The target is Halocin-S8 from Paenibacillus.

Target sequence: MISTLNHVIKLLIPPHNNFSATDLVEHMGSVIYGEEASSIRDIIYEVPESLRTIILLIDFDTELSMNGVFGFLENATGKYLNETIAALKLIRAEEDSSIMEGIRGLIEGINFNGKIKLEQYQVTPFEERHDINKRLLERIKELADGLYIYSIDRDIFEYLIGYLSDNWIVLLQELKDVRK

Starting binder sequence: MKKKKKKIRSQLRRIIFPFMKIDYELQQIRKNIDDEDVPEKLEEVLEAMENVMKLMKKLIKEIKKA

Co-folded model of the target and the binder:
Amino acid sequence: MISTLNHVIKLLIPPHNNFSATDLVEHMGSVIYGEEASSIRDIIYEVPESLRTIILLIDFDTELSMNGVFGFLENATGKYLNETIAALKLIRAEEDSSIMEGIRGLIEGINFNGKIKLEQYQVTPFEERHDINKRLLERIKELADGLYIYSIDRDIFEYLIGYLSDNWIVLLQELKDVRK
Amino acid sequence: MKKKKKKIRSQLRRIIFPFMKIDYELQQIRKNIDDEDVPEKLEEVLEAMENVMKLMKKLIKEIKKA
């Protein structure tokens, strides 16, 4: 285990020993958009699964809030579309994982029939594509309208905090191991 | 009563995280501009963002206490 890796991962952990799952999520959200921890995404697969899930879902929620589903797909977050879908499944946000699977299928359908290459789903801006973009944009928008962020009944952070709470003892042991 | 507090706290996260990202991206833009070339408006926005971030962190602390 590389000491630089351990340093960045340690930034994700609240400095106190008595924190809740909610405290962990909020701490990580205040850290992952800072200079010291921004590189964590370059080593995302080396981050323990629970912490990786938090990073991916904060990025998903933040990008959806700021720029919608197209922003999520076109910006750096689009690189992790597969991992984001896996994170949604892991926390049992089944409706949202299914929606994002459908959107992925639409994007992959274009890549199989055209020259467009998915470079880890950070796709070319949709406005720069020719005539197929209009129908694709409409279908993607229609699916995305069902996401939790536009719902009064679903909150992805409730799913996430529930998942963390259900796995809390195991997670705390992993965090102790990282601190060593 | 717990439900309302949870909803307010969740809504605050949805505001705070984007601001944290915006603040970070503004700082990165500022770093890539020589001091003599920094637009006055960018300096004003950076200062305003710093003040807003202080208020938001203070609000988070108060909500955690309640």

None of these binders was made or tested, so all structures and binding effects are predictions.

## Design 1: P18->E

P18->E, in the binder's first helix, gave a poorer predicted binder and was dropped. The proline had rested against the target's T62 and M66, whereas the glutamate variant could not be placed reliably. A negative charge may be a poor match for this uncharged patch.

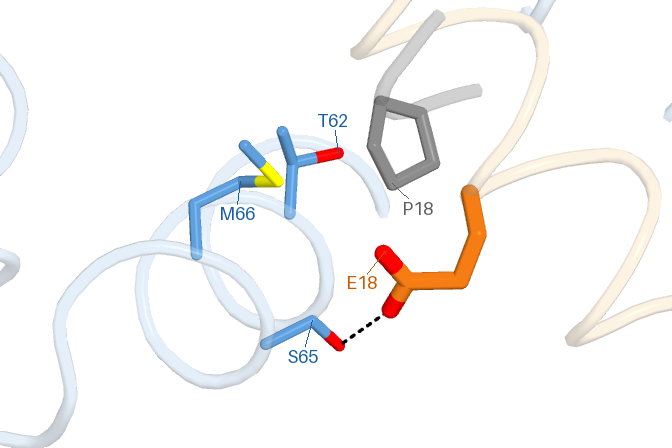
P18->E near target T62, S65 and M66, with the old side chain gray, the new one orange and target residues blue. These views use one predicted model apiece and draw its polar contacts as dashes; the discussion ignores those that don't recur across predictions.

## Design 2: R14->M and F17->M

Together, R14->M and F17->M were expected to reduce affinity, and neither was kept. R14 had formed a salt bridge with the target's D61 and touched I149, while F17 lay against G29, I58 and F157. The variant's position was uncertain. Methionine offers neither a charge nor an aromatic ring, and either loss could have mattered.

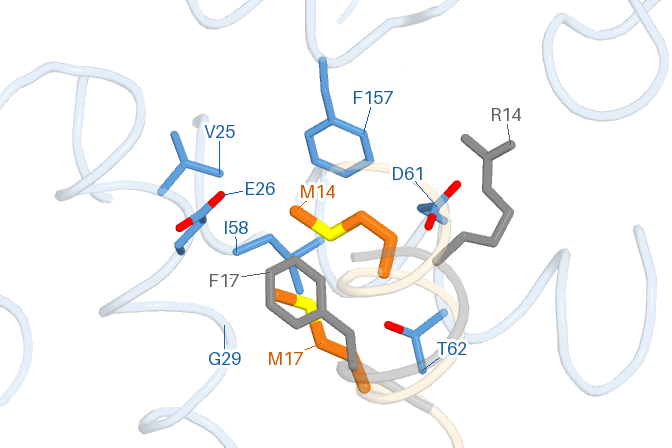
R14->M and F17->M with target residues including G29, I58, D61 and F157.

## Design 3: P18->A

With P18->A, predicted binding was improved. Alanine kept the contact with the target's M66 but gave up T62. Nearby, the binder's R13 gained contact with the target's F157, and R14 nestled against D61 and S65. Proline disrupts a helix's backbone hydrogen bonds, so alanine may have let this stretch settle more favorably. This design became the parent sequence.

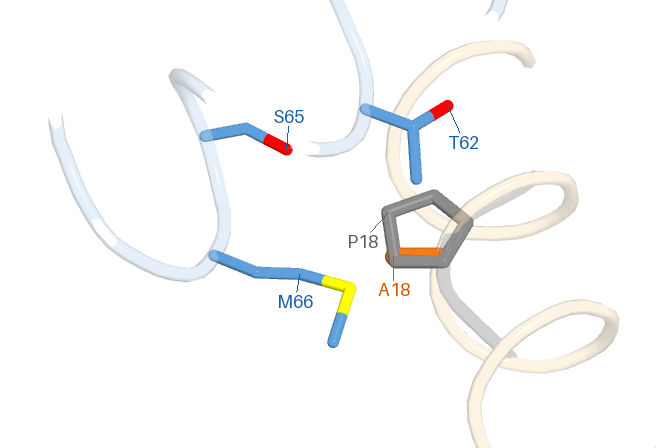
P18->A beside target T62, S65 and M66.

## Design 4: M1->S

M1->S left predicted binding essentially unchanged. Neither residue at the binder's N-terminus made a consistent contact with the target. A salt bridge appeared between binder K64 and target E26 without evident benefit, and the parent sequence stayed.

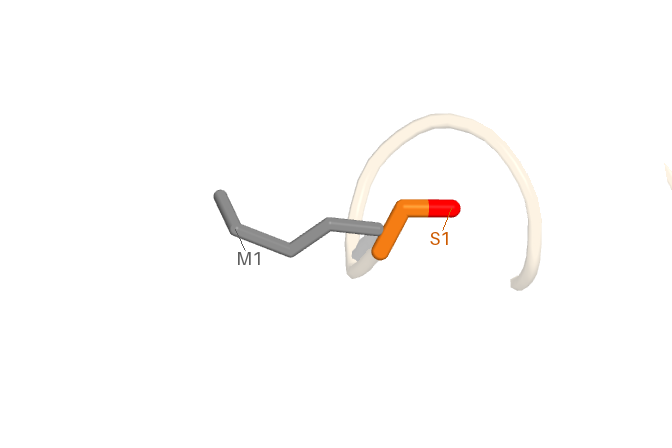
M1->S, with no target residue close enough to be drawn.

## Design 5: K21->W

The K21->W design was predicted to bind more weakly and was set aside. Lysine had laid its carbon chain against the target's Y33 and T62 and paired its charge with E63. Tryptophan kept the first two contacts and added M66, but lost the salt bridge, which the extra nonpolar surface apparently could not replace.

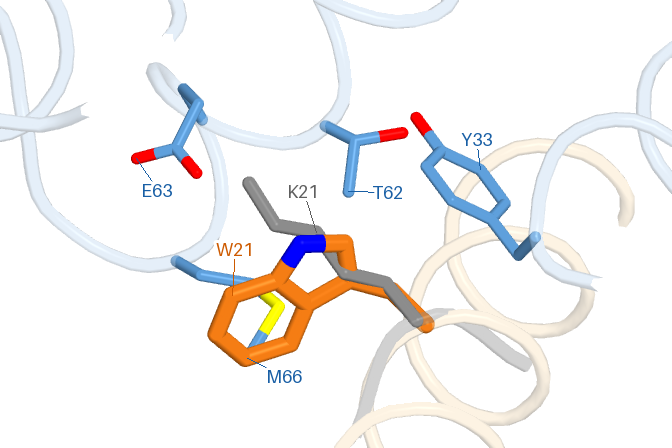
K21->W among target Y33, T62, E63 and M66.

## Design 6: R14->L and F17->L

Combining R14->L with F17->L produced a much poorer predicted binder, which was discarded. In the parent sequence, R14 touched the target's D61, S65 and I149, with a salt bridge to D61, and F17 met E26, G29, I58 and F157. No dependable binding arrangement emerged with the leucines. As with the methionines, hydrophobicity alone seemed insufficient, though the two positions' contributions cannot be separated.

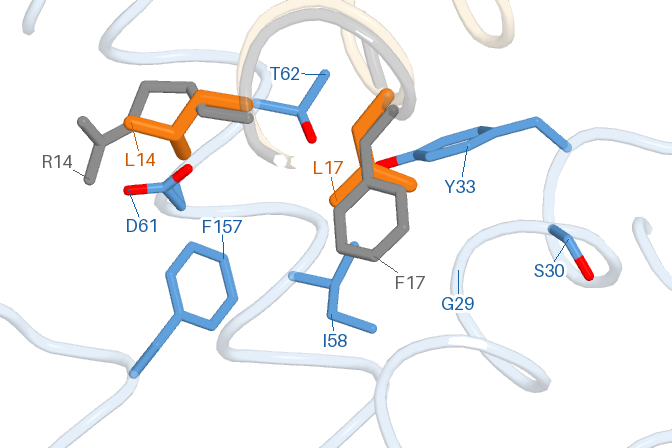
R14->L and F17->L, laid onto the parent sequence's pose, near target residues including I58, D61 and F157.

## Design 7: R9->K and M20->L

Predicted binding held roughly steady with R9->K and M20->L, so neither was adopted. Lysine lost the salt bridge that R9 had made with the target's E26, suggesting that this pairing was dispensable. Leucine, similar to methionine in size and hydrophobicity, preserved the contacts with the target's S30 and Y33.

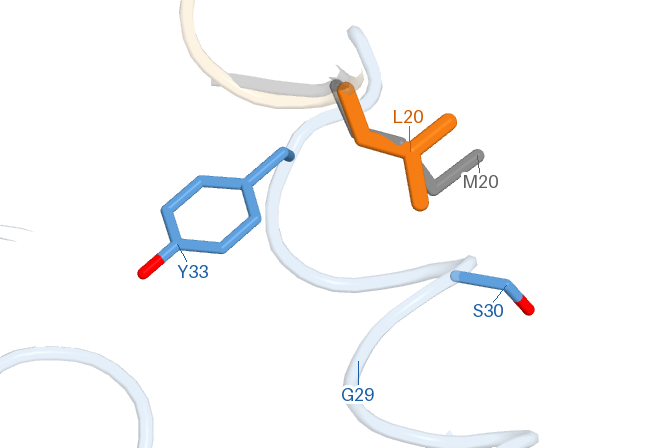
M20->L next to target G29, S30 and Y33.

## Design 8: Y24->E

Y24->E was expected to reduce affinity and went no further. Tyrosine had spread across the target's Y33, G34, E35 and S38, hydrogen bonding to S38. The glutamate variant could not be positioned with confidence. Repulsion from the target's E35 is a plausible cause.

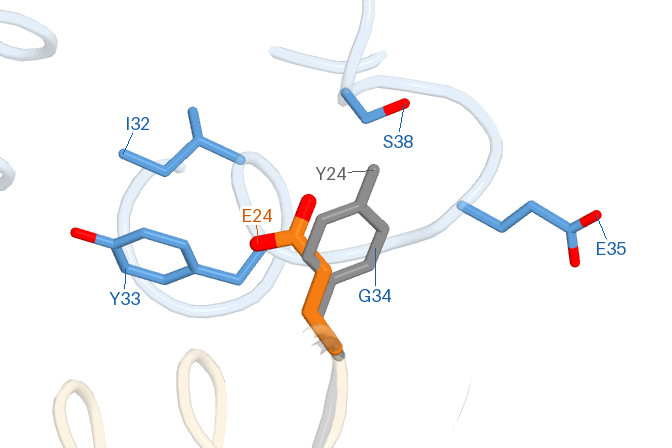
Y24->E near target Y33, G34, E35 and S38.

## Design 9: F17->Y

F17->Y reduced predicted binding, so phenylalanine stayed. Its ring had sat among the target's E26, G29, I58 and F157, but the tyrosine variant's placement was uncertain. Tyrosine adds only a hydroxyl, so this largely nonpolar site may lack the room or a hydrogen-bond partner for it.

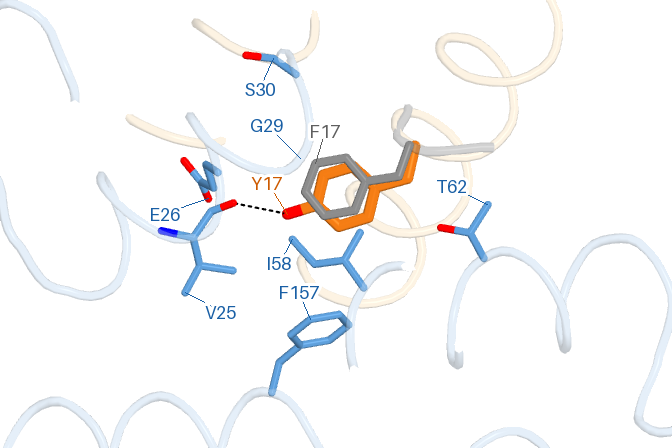
F17->Y surrounded by target residues including E26, G29, I58 and F157.

## Design 10: K21->F

K21->F made a poorer predicted binder and was not retained. Like tryptophan, phenylalanine touched the target's Y33, T62 and M66 while giving up lysine's salt bridge to E63. Both results suggest that this position benefits from a flexible, positively charged side chain.

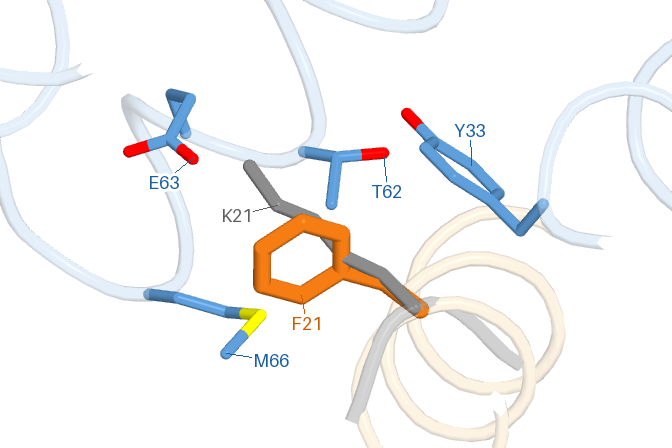
K21->F alongside target Y33, T62, E63 and M66.

## Design 11: M20->L and I63->V

Pairing M20->L with I63->V made little difference to predicted affinity, and the parent sequence stood. Leucine again took over methionine's contacts with the target's S30 and Y33. In the binder's second helix, I63 had only grazed the target's E26, so little was lost when the shorter valine made no lasting contact.

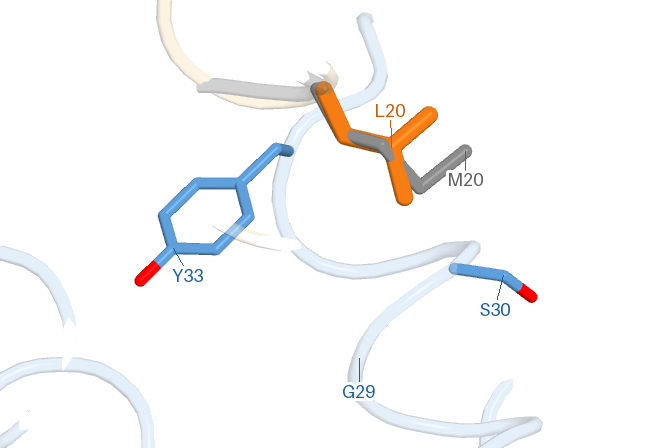
M20->L against target G29, S30 and Y33.

## Design 12: S10->N

The S10->N design was predicted to bind more tightly. Serine had hydrogen bonded to the target's D155, while the longer asparagine lay against D155 and F157 and hydrogen bonded to E158. The binder's K7 also gained a hydrogen bond to the backbone of target I152, and R14 added a salt bridge to D155 and contact with F157. This richer network probably explains the gain. The mutation joined P18->A in the parent sequence.

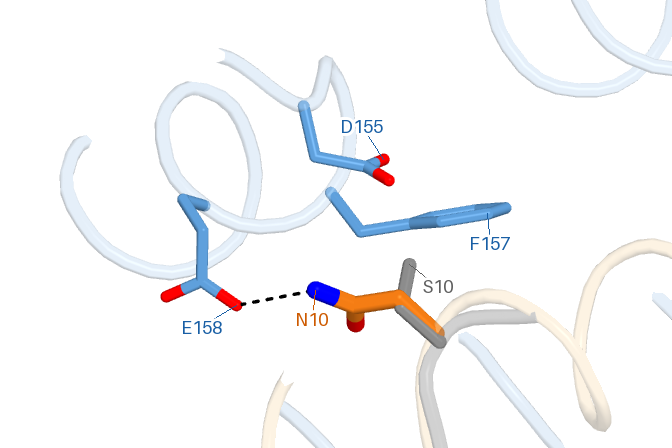
S10->N beside target D155, F157 and E158.

## Design 13: Y24->S

After Y24->S, predicted binding was about the same, and tyrosine was kept. Serine lost the contacts with the target's G34, E35 and S38, but still touched Y33 and hydrogen bonded to its backbone. The large ring therefore seemed optional, and glutamate's earlier effect more likely came from its charge.

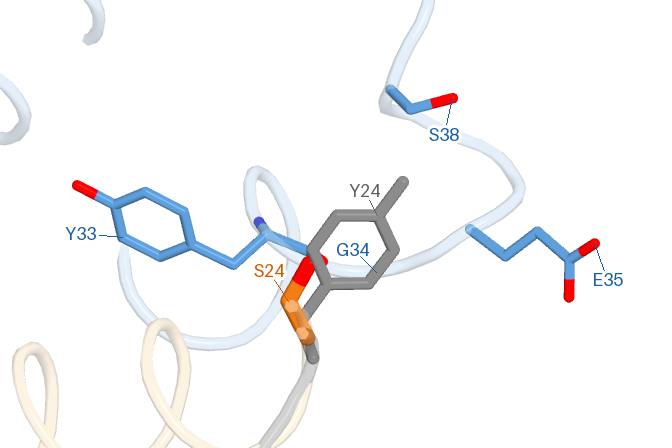
Y24->S facing target Y33, G34, E35 and S38.

## Design 14: K6->E and Y24->R

K6->E and Y24->R together reduced predicted binding and were left behind. K6 had formed a salt bridge with the target's E158, and glutamate put a like charge against that residue. Arginine kept only Y33 among tyrosine's target partners and lost the hydrogen bond to S38. Charge repulsion is a reasonable suspect, but neither mutation was tried alone.

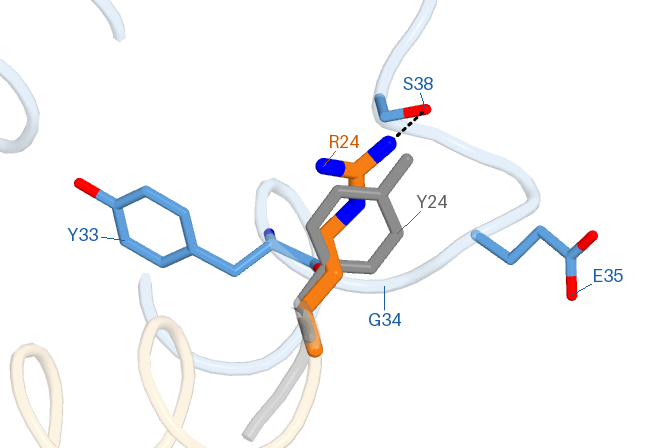
Y24->R near target Y33, G34, E35 and S38.

## Design 15: Q27->K and D35->S

Q27->K with D35->S was expected to enhance affinity greatly, and both entered the parent sequence. Neither position, in the first helix and the following loop respectively, held a consistent target contact before or after. New contacts arose in the binder's second helix: A48 met the target's M66, N51 hydrogen bonded to M66's backbone, and L55 touched S65.

Local contacts do not explain the gain, and neither mutation can be credited alone. The pair may have shifted the helices, or made the binder's charge better suited to this acidic surface.

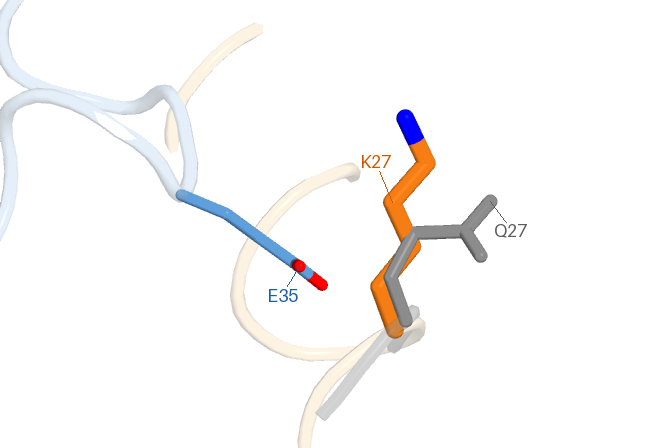
Q27->K with target E35.

## Design 16: K6->R and E25->Q

K6->R and E25->Q left predicted affinity essentially where it was, and neither was carried forward. Arginine maintained lysine's salt bridge to the target's E158, as suits another long, positive side chain. Glutamine, like the glutamate before it, only brushed the target's M66.

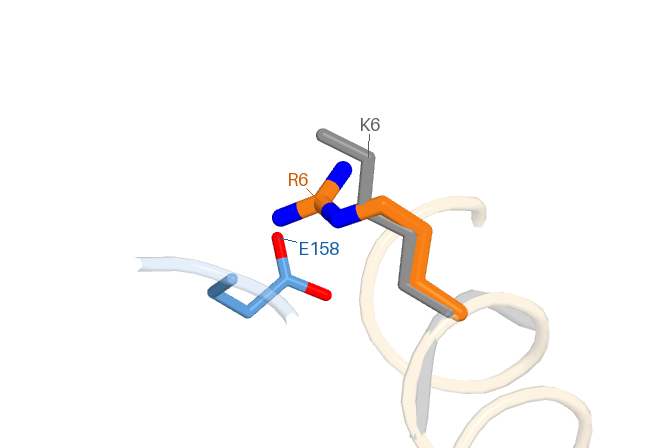
K6->R next to target E158.

## The resulting binder

Design 15 was the best overall, carrying S10->N, P18->A, Q27->K and D35->S. It was a far better predicted binder than the starting sequence, with a confidently modelled interface.

Final binder sequence: MKKKKKKIRNQLRRIIFAFMKIDYELKQIRKNIDSEDVPEKLEEVLEAMENVMKLMKKLIKEIKKA

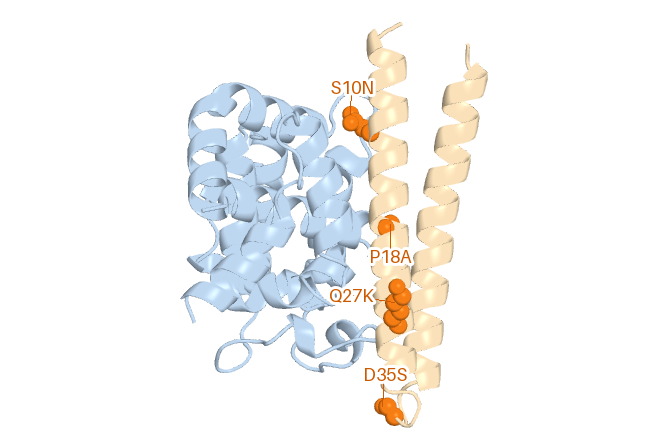
The whole final complex, with the target pale blue, the binder pale orange and side chains that differ from the start as orange spheres.

## What this target wants

The predictions favor a first helix that presents positive side chains to the target's acidic residues. Binder K6 paired with E158, R13 with E26, R14 with D61 and D155, K21 with E63, and K31 with E35. Lysine outperformed both aromatic replacements at 21, while arginine appeared acceptable at 6.

Among these charges, the predictions favor phenylalanine at 17 against the target's G29, I58 and F157, a small helix-friendly alanine at 18 beside M66, and asparagine at 10 reaching E158. Position 20 accepted methionine or leucine against Y33, and position 24 accepted tyrosine or serine. K27 and S35 were favored as a pair, accompanied by second-helix contacts with the target's S65 and M66.

The predictions argue against glutamate at binder positions 18 and 24, and possibly 6. They also disfavor adding a hydroxyl to F17, trading K21's charge for an aromatic ring, and replacing R14 and F17 together with methionines or leucines.